# Substitutions in a minibinder against a VRR-NUC domain-containing protein

The target is a VRR-NUC domain-containing protein from Christensenella.

Target sequence: MKREAALERKLVREIEKIGGLCWKFTSPNTPGVPDRVCIMPDGAVVFVEMKAEFGRLSNIQKYRREQLKTRNADIRIVKGETALVEFIAEVQKRYAV

Starting minibinder: MEEEIEAVMRRNGLDRMPPEVPENVIRQAKNGMEHGEIVLLVEFTPEVQEALTEVIRILARAQ

The predicted pose of the binder on its target:
Amino acid sequence: MKREAALERKLVREIEKIGGLCWKFTSPNTPGVPDRVCIMPDGAVVFVEMKAEFGRLSNIQKYRREQLKTRNADIRIVKGETALVEFIAEVQKRYAV
Amino acid sequence: MEEEIEAVMRRNGLDRMPPEVPENVIRQAKNGMEHGEIVLLVEFTPEVQEALTEVIRILARAQ
Repeated sequence: MKREAALERKLVREIEKIGGLCWKFTSPNTPGVPDRVCIMPDGAVVFVEMKAEFGRLSNIQKYRREQLKTRNADIRIVKGETALVEFIAEVQKRYAV
Repeated sequence: MEEEIEAVMRRNGLDRMPPEVPENVIRQAKNGMEHGEIVLLVEFTPEVQEALTEVIRILARAQ
């Protein structure tokens, strides 16, 4: 069982390995925003909400995600190690081999 | 670059908002590039999200 902090560190490492960036994101006056903003090697920007395996999206997090996807923004929820491995595999397939 | 960023603000309506809004977006995109952290002190609306995304892309191309 992995804690959210350990999963977050793995996310950062794997994004950096493919030539991307993965920054801490906070917006104190906007409850429910994602924890991270990732910049992919081609410049694509993906906001990522990291959750531990037992973590759940609050209603405000769900509302915020729907509110913010009205544009070309990409917002992902990555819950637990399995989801993280799947997300990294998707990104690796798109940007690296 | 400065002209490109001004166009981003105009395109997303931030030029019609209080000045601290576009100012914070620019400052935090730069802080991300320099320190790997963004602390957005203005409300993260769809307009702000798009502007932030576009400024980040502009700054990233300059790397």

All structures and outcomes here are computed predictions, not laboratory measurements.

## Round 1: G36D

G36D is expected to make a much weaker binder than the starting design, which remains the current lead. The binder's loop residue G36 forms a backbone hydrogen bond with target K24, whereas the variant cannot be placed reliably. The loop may need glycine's small size or its unusual backbone freedom.

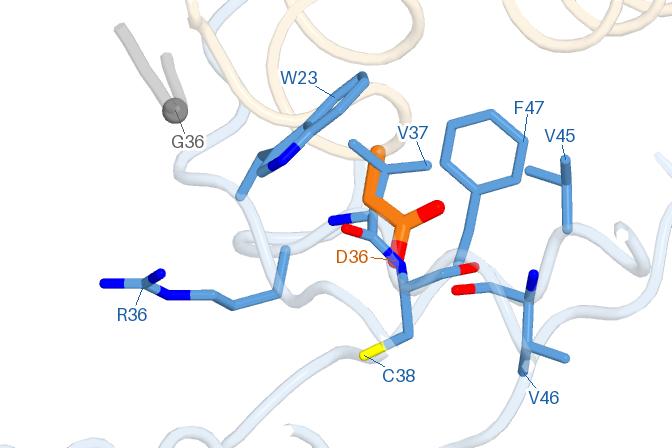
G36D overlaid on the earlier pose near target W23 and V37, with the old side chain gray, the new one orange and target residues blue. Here and below, any dashes link polar atoms that lie close in one sampled model; the text counts only contacts that most of the models share.

## Round 2: L41E + Q49M

With L41E + Q49M, the design is expected to be a stronger binder and becomes the current lead. Binder position 41 keeps its backbone hydrogen bond to target N29. In helix 3, methionine lies against target F47, L68 and A73, as glutamine did. A nonpolar side chain plausibly suits this oily patch better than an amide, although neither substitution is tested alone.

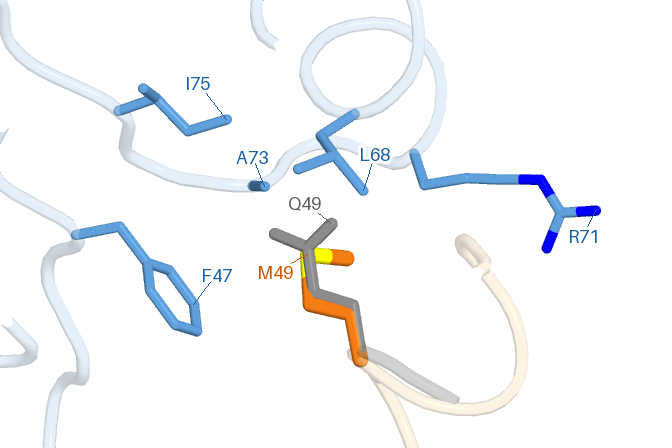
Q49M beside target F47, L68 and A73.

## Round 3: G32F + M33H + R57Q

A much weaker binder is predicted for G32F + M33H + R57Q. In the current lead, G32 and M33 of helix 2 meet target W23 through a backbone hydrogen bond and packing, respectively, while R57 rests against target G43. The variant has no dependable binding geometry. Crowding by the new phenylalanine is one possible cause.

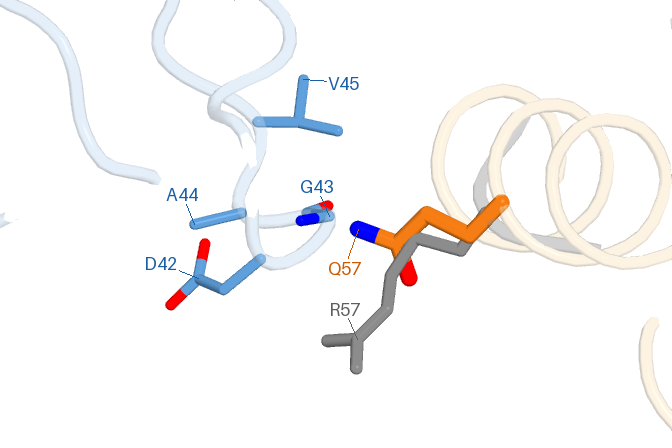
R57Q overlaid on the earlier pose near target D42 and G43.

## Round 4: I38N + T53L

I38N + T53L is expected to be a far weaker binder. The binder's strand residue I38 covers target W23 and F25 and pairs with the backbone of target K24 and T26; its T53 touches target V45. No convincing complex emerges after the change, perhaps because asparagine is a poor partner for aromatic rings, though leucine may contribute.

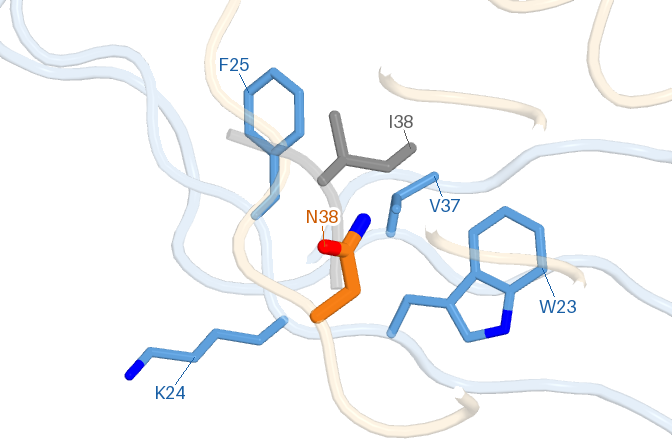
I38N overlaid on the earlier pose near target W23, K24 and F25.

## Round 5: E20S

E20S should give about as strong a binder as the current lead, according to the prediction, and is not retained. Neither side chain at this helix 2 position keeps up contact with the target, which probably explains the indifference.

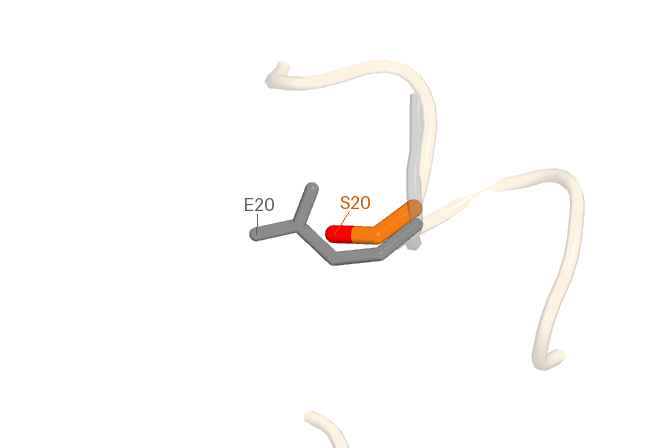
E20S, with no target residue near enough to draw.

## Round 6: G36V + E43Y + P46H

The expectation for G36V + E43Y + P46H is a much weaker binder. Beforehand, binder G36 bonds to target K24, binder E43 grazes target T30, and binder P46 sits against target Q67, L68 and R71. The variant's placement is uncertain. Losing the glycine could suffice, as round 1 suggests.

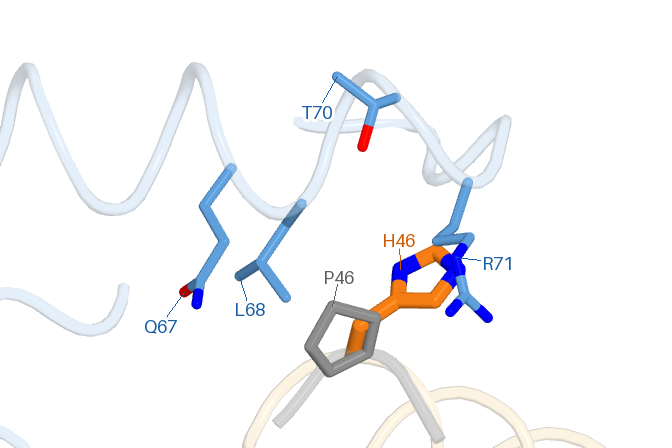
P46H overlaid on the earlier pose near target Q67, L68 and R71.

## Round 7: P46E + T53A

P46E + T53A yields what is expected to be a weaker binder. In helix 3, glutamate gains a salt bridge with target R71 but gives up proline's packing against target Q67 and L68. Alanine still reaches target V45, with a smaller side chain. The charge pair apparently fails to repay the reduced packing.

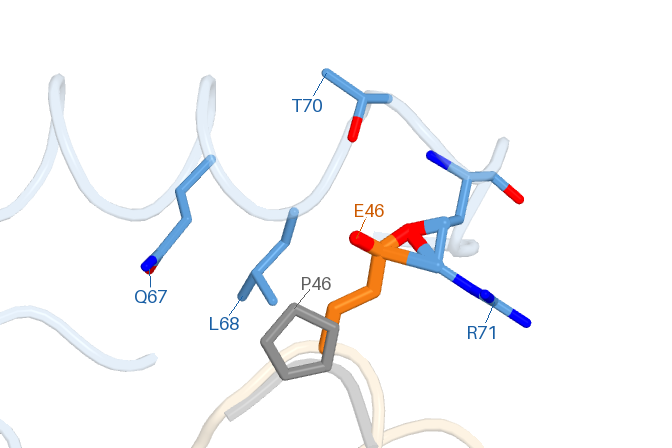
P46E beside target Q67, L68 and R71.

## Round 8: G32A + M33L + M49F

Together, G32A + M33L + M49F are predicted to make a much weaker binder. They alter both the binder's contact with target W23 and its methionine on target F47, L68 and A73. Bulkier or less flexible side chains may fit poorly, but without a trustworthy complex the cause stays open.

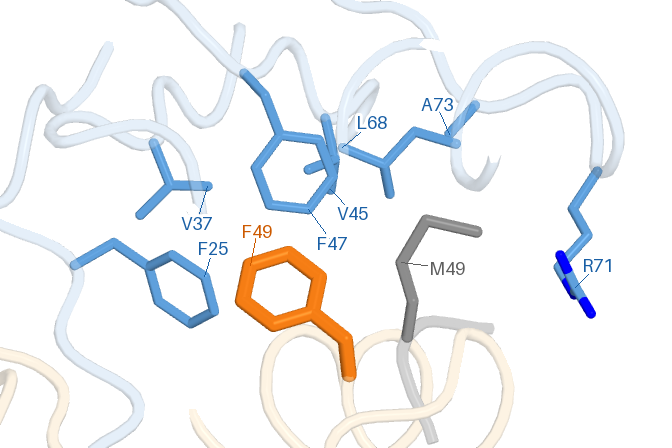
M49F among target F25, F47, L68 and A73.

## Round 9: G32Y + M33K

G32Y + M33K is expected to produce a far weaker binder. Both original residues engage target W23, and the variant finds no reliable position. Tyrosine may need room that glycine did not, but its effect cannot be separated here from lysine's.

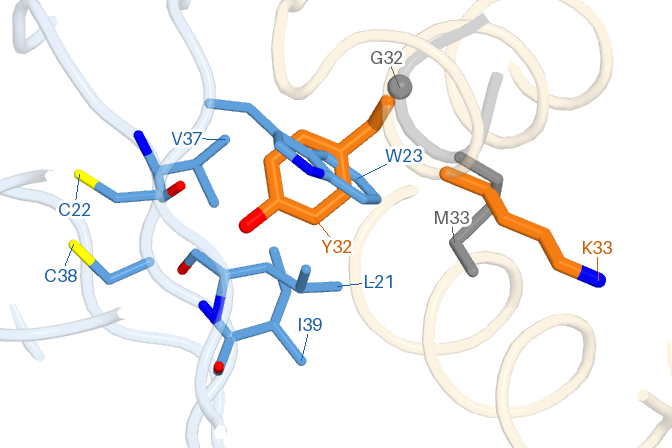
G32Y + M33K overlaid on the earlier pose near target L21, C22 and W23.

## Round 10: M33L + G36P

For M33L + G36P, a much weaker binder is expected. The current lead uses these positions to pack against target W23 and bond to target K24; the new contacts are unresolved. Proline restricts the backbone and lacks an amide hydrogen, so it could disrupt the loop, although leucine is not cleared.

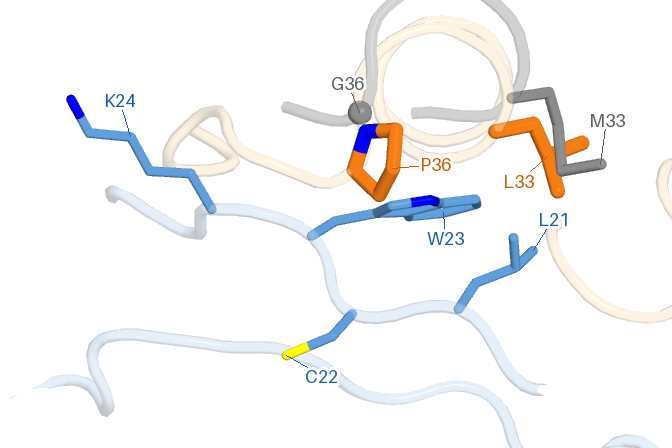
M33L + G36P overlaid on the earlier pose near target W23 and K24.

## Round 11: I38L + E43G + L52M

The design carrying I38L + E43G + L52M is expected to be a much weaker binder. Binder I38 lies on target W23 and F25, whereas binder E43 and L52 only brush target T30 and F25, respectively. Altered strand packing or a looser loop might matter, but no credible complex is available to distinguish them.

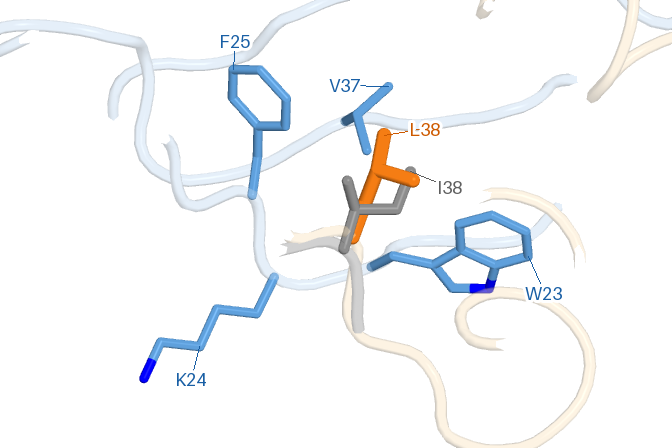
I38L beside target W23, F25 and V37.

## Round 12: F44Q + L52I

A weaker binder is expected from F44Q + L52I. The binder's loop residue F44 nestles among target F25, T30, V33, F47 and L68, with a backbone hydrogen bond to T30. Glutamine makes only glancing contacts, as does position 52 before and after. Binder M49 trades target A73 for F25, and binder P46 loses target Q67. A polar amide probably serves this hydrophobic patch poorly.

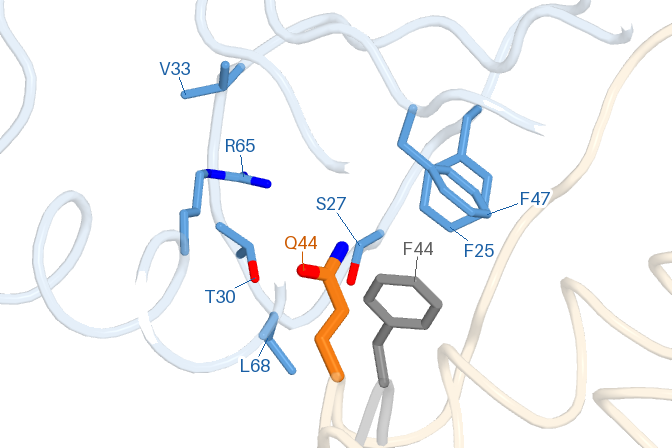
F44Q among target F25, T30, F47 and L68.

## Round 13: F44L + T45I + E47W

F44L + T45I + E47W is predicted to be a far weaker binder. It removes the binder's aromatic ring at 44, replaces a threonine that skims target L68, and eliminates the charge that pairs with target R71. With the bound arrangement uncertain, no single substitution can be blamed.

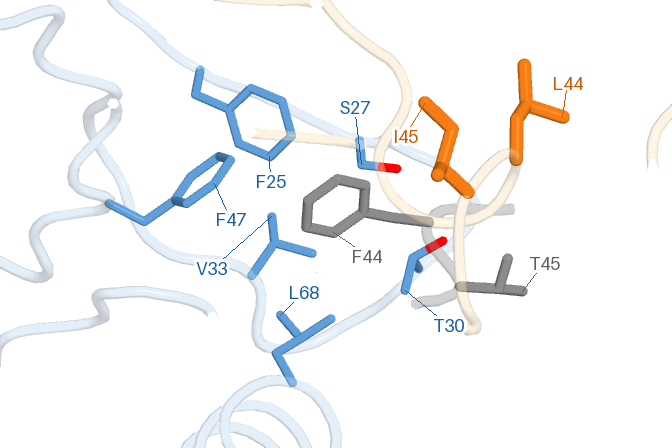
F44L + T45I overlaid on the earlier pose near target F25, T30 and L68.

## Round 14: I38T

On its own, I38T is expected to make a much weaker binder. Threonine keeps isoleucine's branching but offers target W23 and F25 a smaller, more polar surface, and the variant cannot be positioned with confidence. This isolated substitution suggests that the binder's strand depends on nonpolar packing as well as backbone pairing.

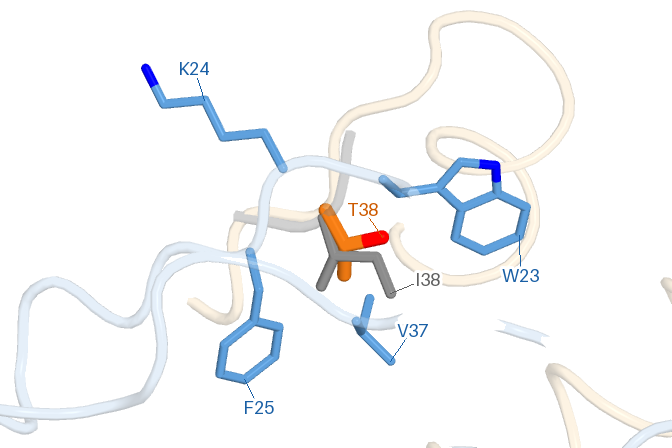
I38T beside target W23, K24 and F25.

## Round 15: M33K + E37Q + F44V

M33K + E37Q + F44V is expected to be neither a stronger nor a weaker binder, so the current lead stands. Lysine still lies along target W23, and glutamine along target K24. Valine keeps target T30 and L68 but loses F25, V33 and F47, while binder M49 leaves target A73. New hydrogen bonds from binder E50 to target T70 and N72 may compensate. Lysine's acceptance here points toward G32Y as the difficulty in round 9.

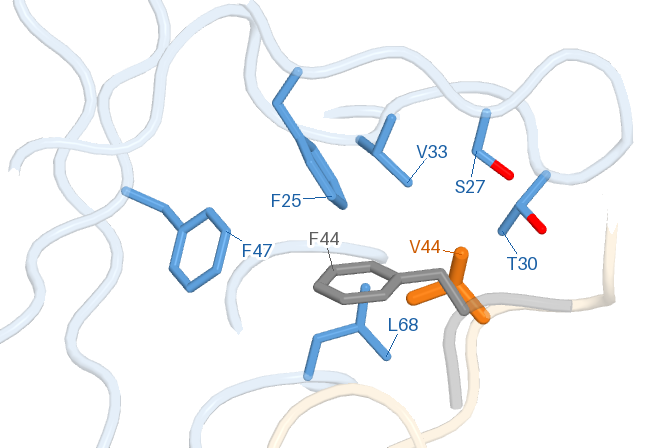
F44V among target F25, T30, F47 and L68.

## Round 16: T53I

T53I is expected to give a stronger binder and joins the current lead. In helix 3, isoleucine keeps threonine's contact with target V45 and also reaches target F47, although binder L40 loses its packing against target F25. Exchanging a hydroxyl for a larger hydrocarbon group likely matches this nonpolar surface better.

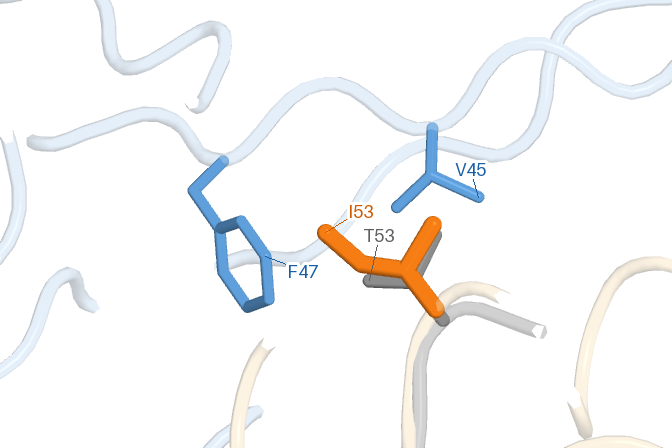
T53I beside target V45 and F47.

## Round 17: E37D + I38L + R57I

With E37D + I38L + R57I, the prediction is a weaker binder. Leucine preserves the strand contacts at 38, and binder V42 gains a backbone hydrogen bond to target S27. However, the shorter aspartate scarcely reaches target K24, and isoleucine loses arginine's hydrogen bond to the backbone of target G43. These losses may account for the decline.

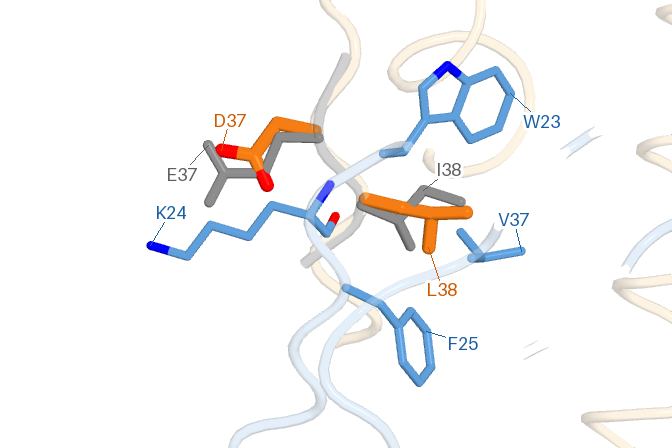
E37D + I38L beside target W23, K24 and F25.

## Round 18: V39T + L40M + A60L

V39T + L40M + A60L is expected to be a stronger binder and becomes the current lead. Threonine retains valine's packing against target P28 and adds a hydrogen bond to target T26. Methionine keeps the backbone pairing with T26 and lies against target F25 and S27, though the hydrogen bond to S27 disappears. Leucine lightly touches target L21 and I39, where alanine made no lasting contact. Binder I53 and I56 lose target F47 and I39, respectively. The gains seem to outweigh the losses, but the credit cannot be divided.

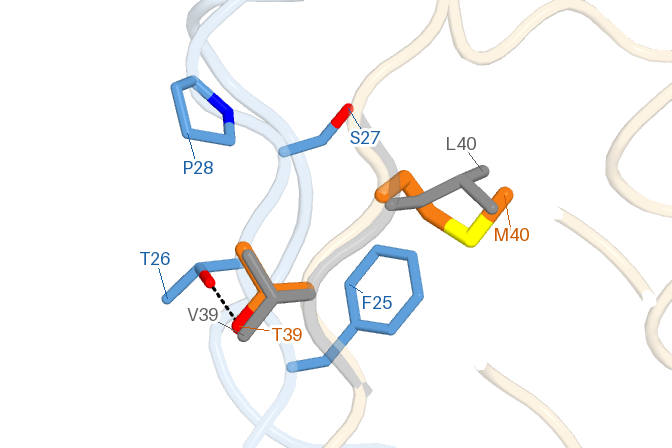
V39T + L40M beside target F25, T26, S27 and P28.

## The resulting design

The best design carries V39T + L40M + L41E + Q49M + T53I + A60L. It is expected to be a much stronger binder than the start, and its interface is modelled with confidence.

Final sequence: MEEEIEAVMRRNGLDRMPPEVPENVIRQAKNGMEHGEITMEVEFTPEVMEALIEVIRILLRAQ

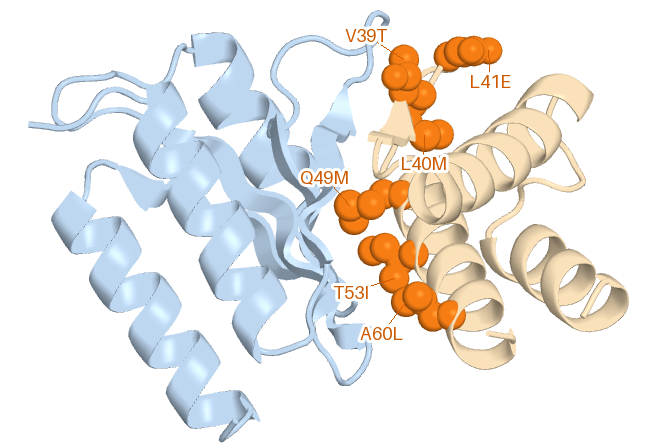
The final complex, with the target pale blue, the binder pale orange and substituted side chains as orange spheres.

## What this target wants from a binder

The predictions favor a binder strand paired with the backbone of target K24 and T26, with isoleucine at binder position 38 covering target W23 and F25. Threonine at 39 and methionine at 40 fit alongside it. Binder G36 is best kept, and probably G32, although that glycine is replaced only in combinations.

They also favor nonpolar side chains over target V45, F47, L68 and A73, supplied by binder F44, P46, M49 and I53. The gain from I53 is the most clearly isolated, while valine at 44 is tolerated in one combination. Binder E50 and R57 add hydrogen bonds around this patch.

The predictions argue against polar residues at binder position 38 and, less directly, against glutamine at 44, added bulk at 32, and trading proline's packing at 46 for a salt bridge.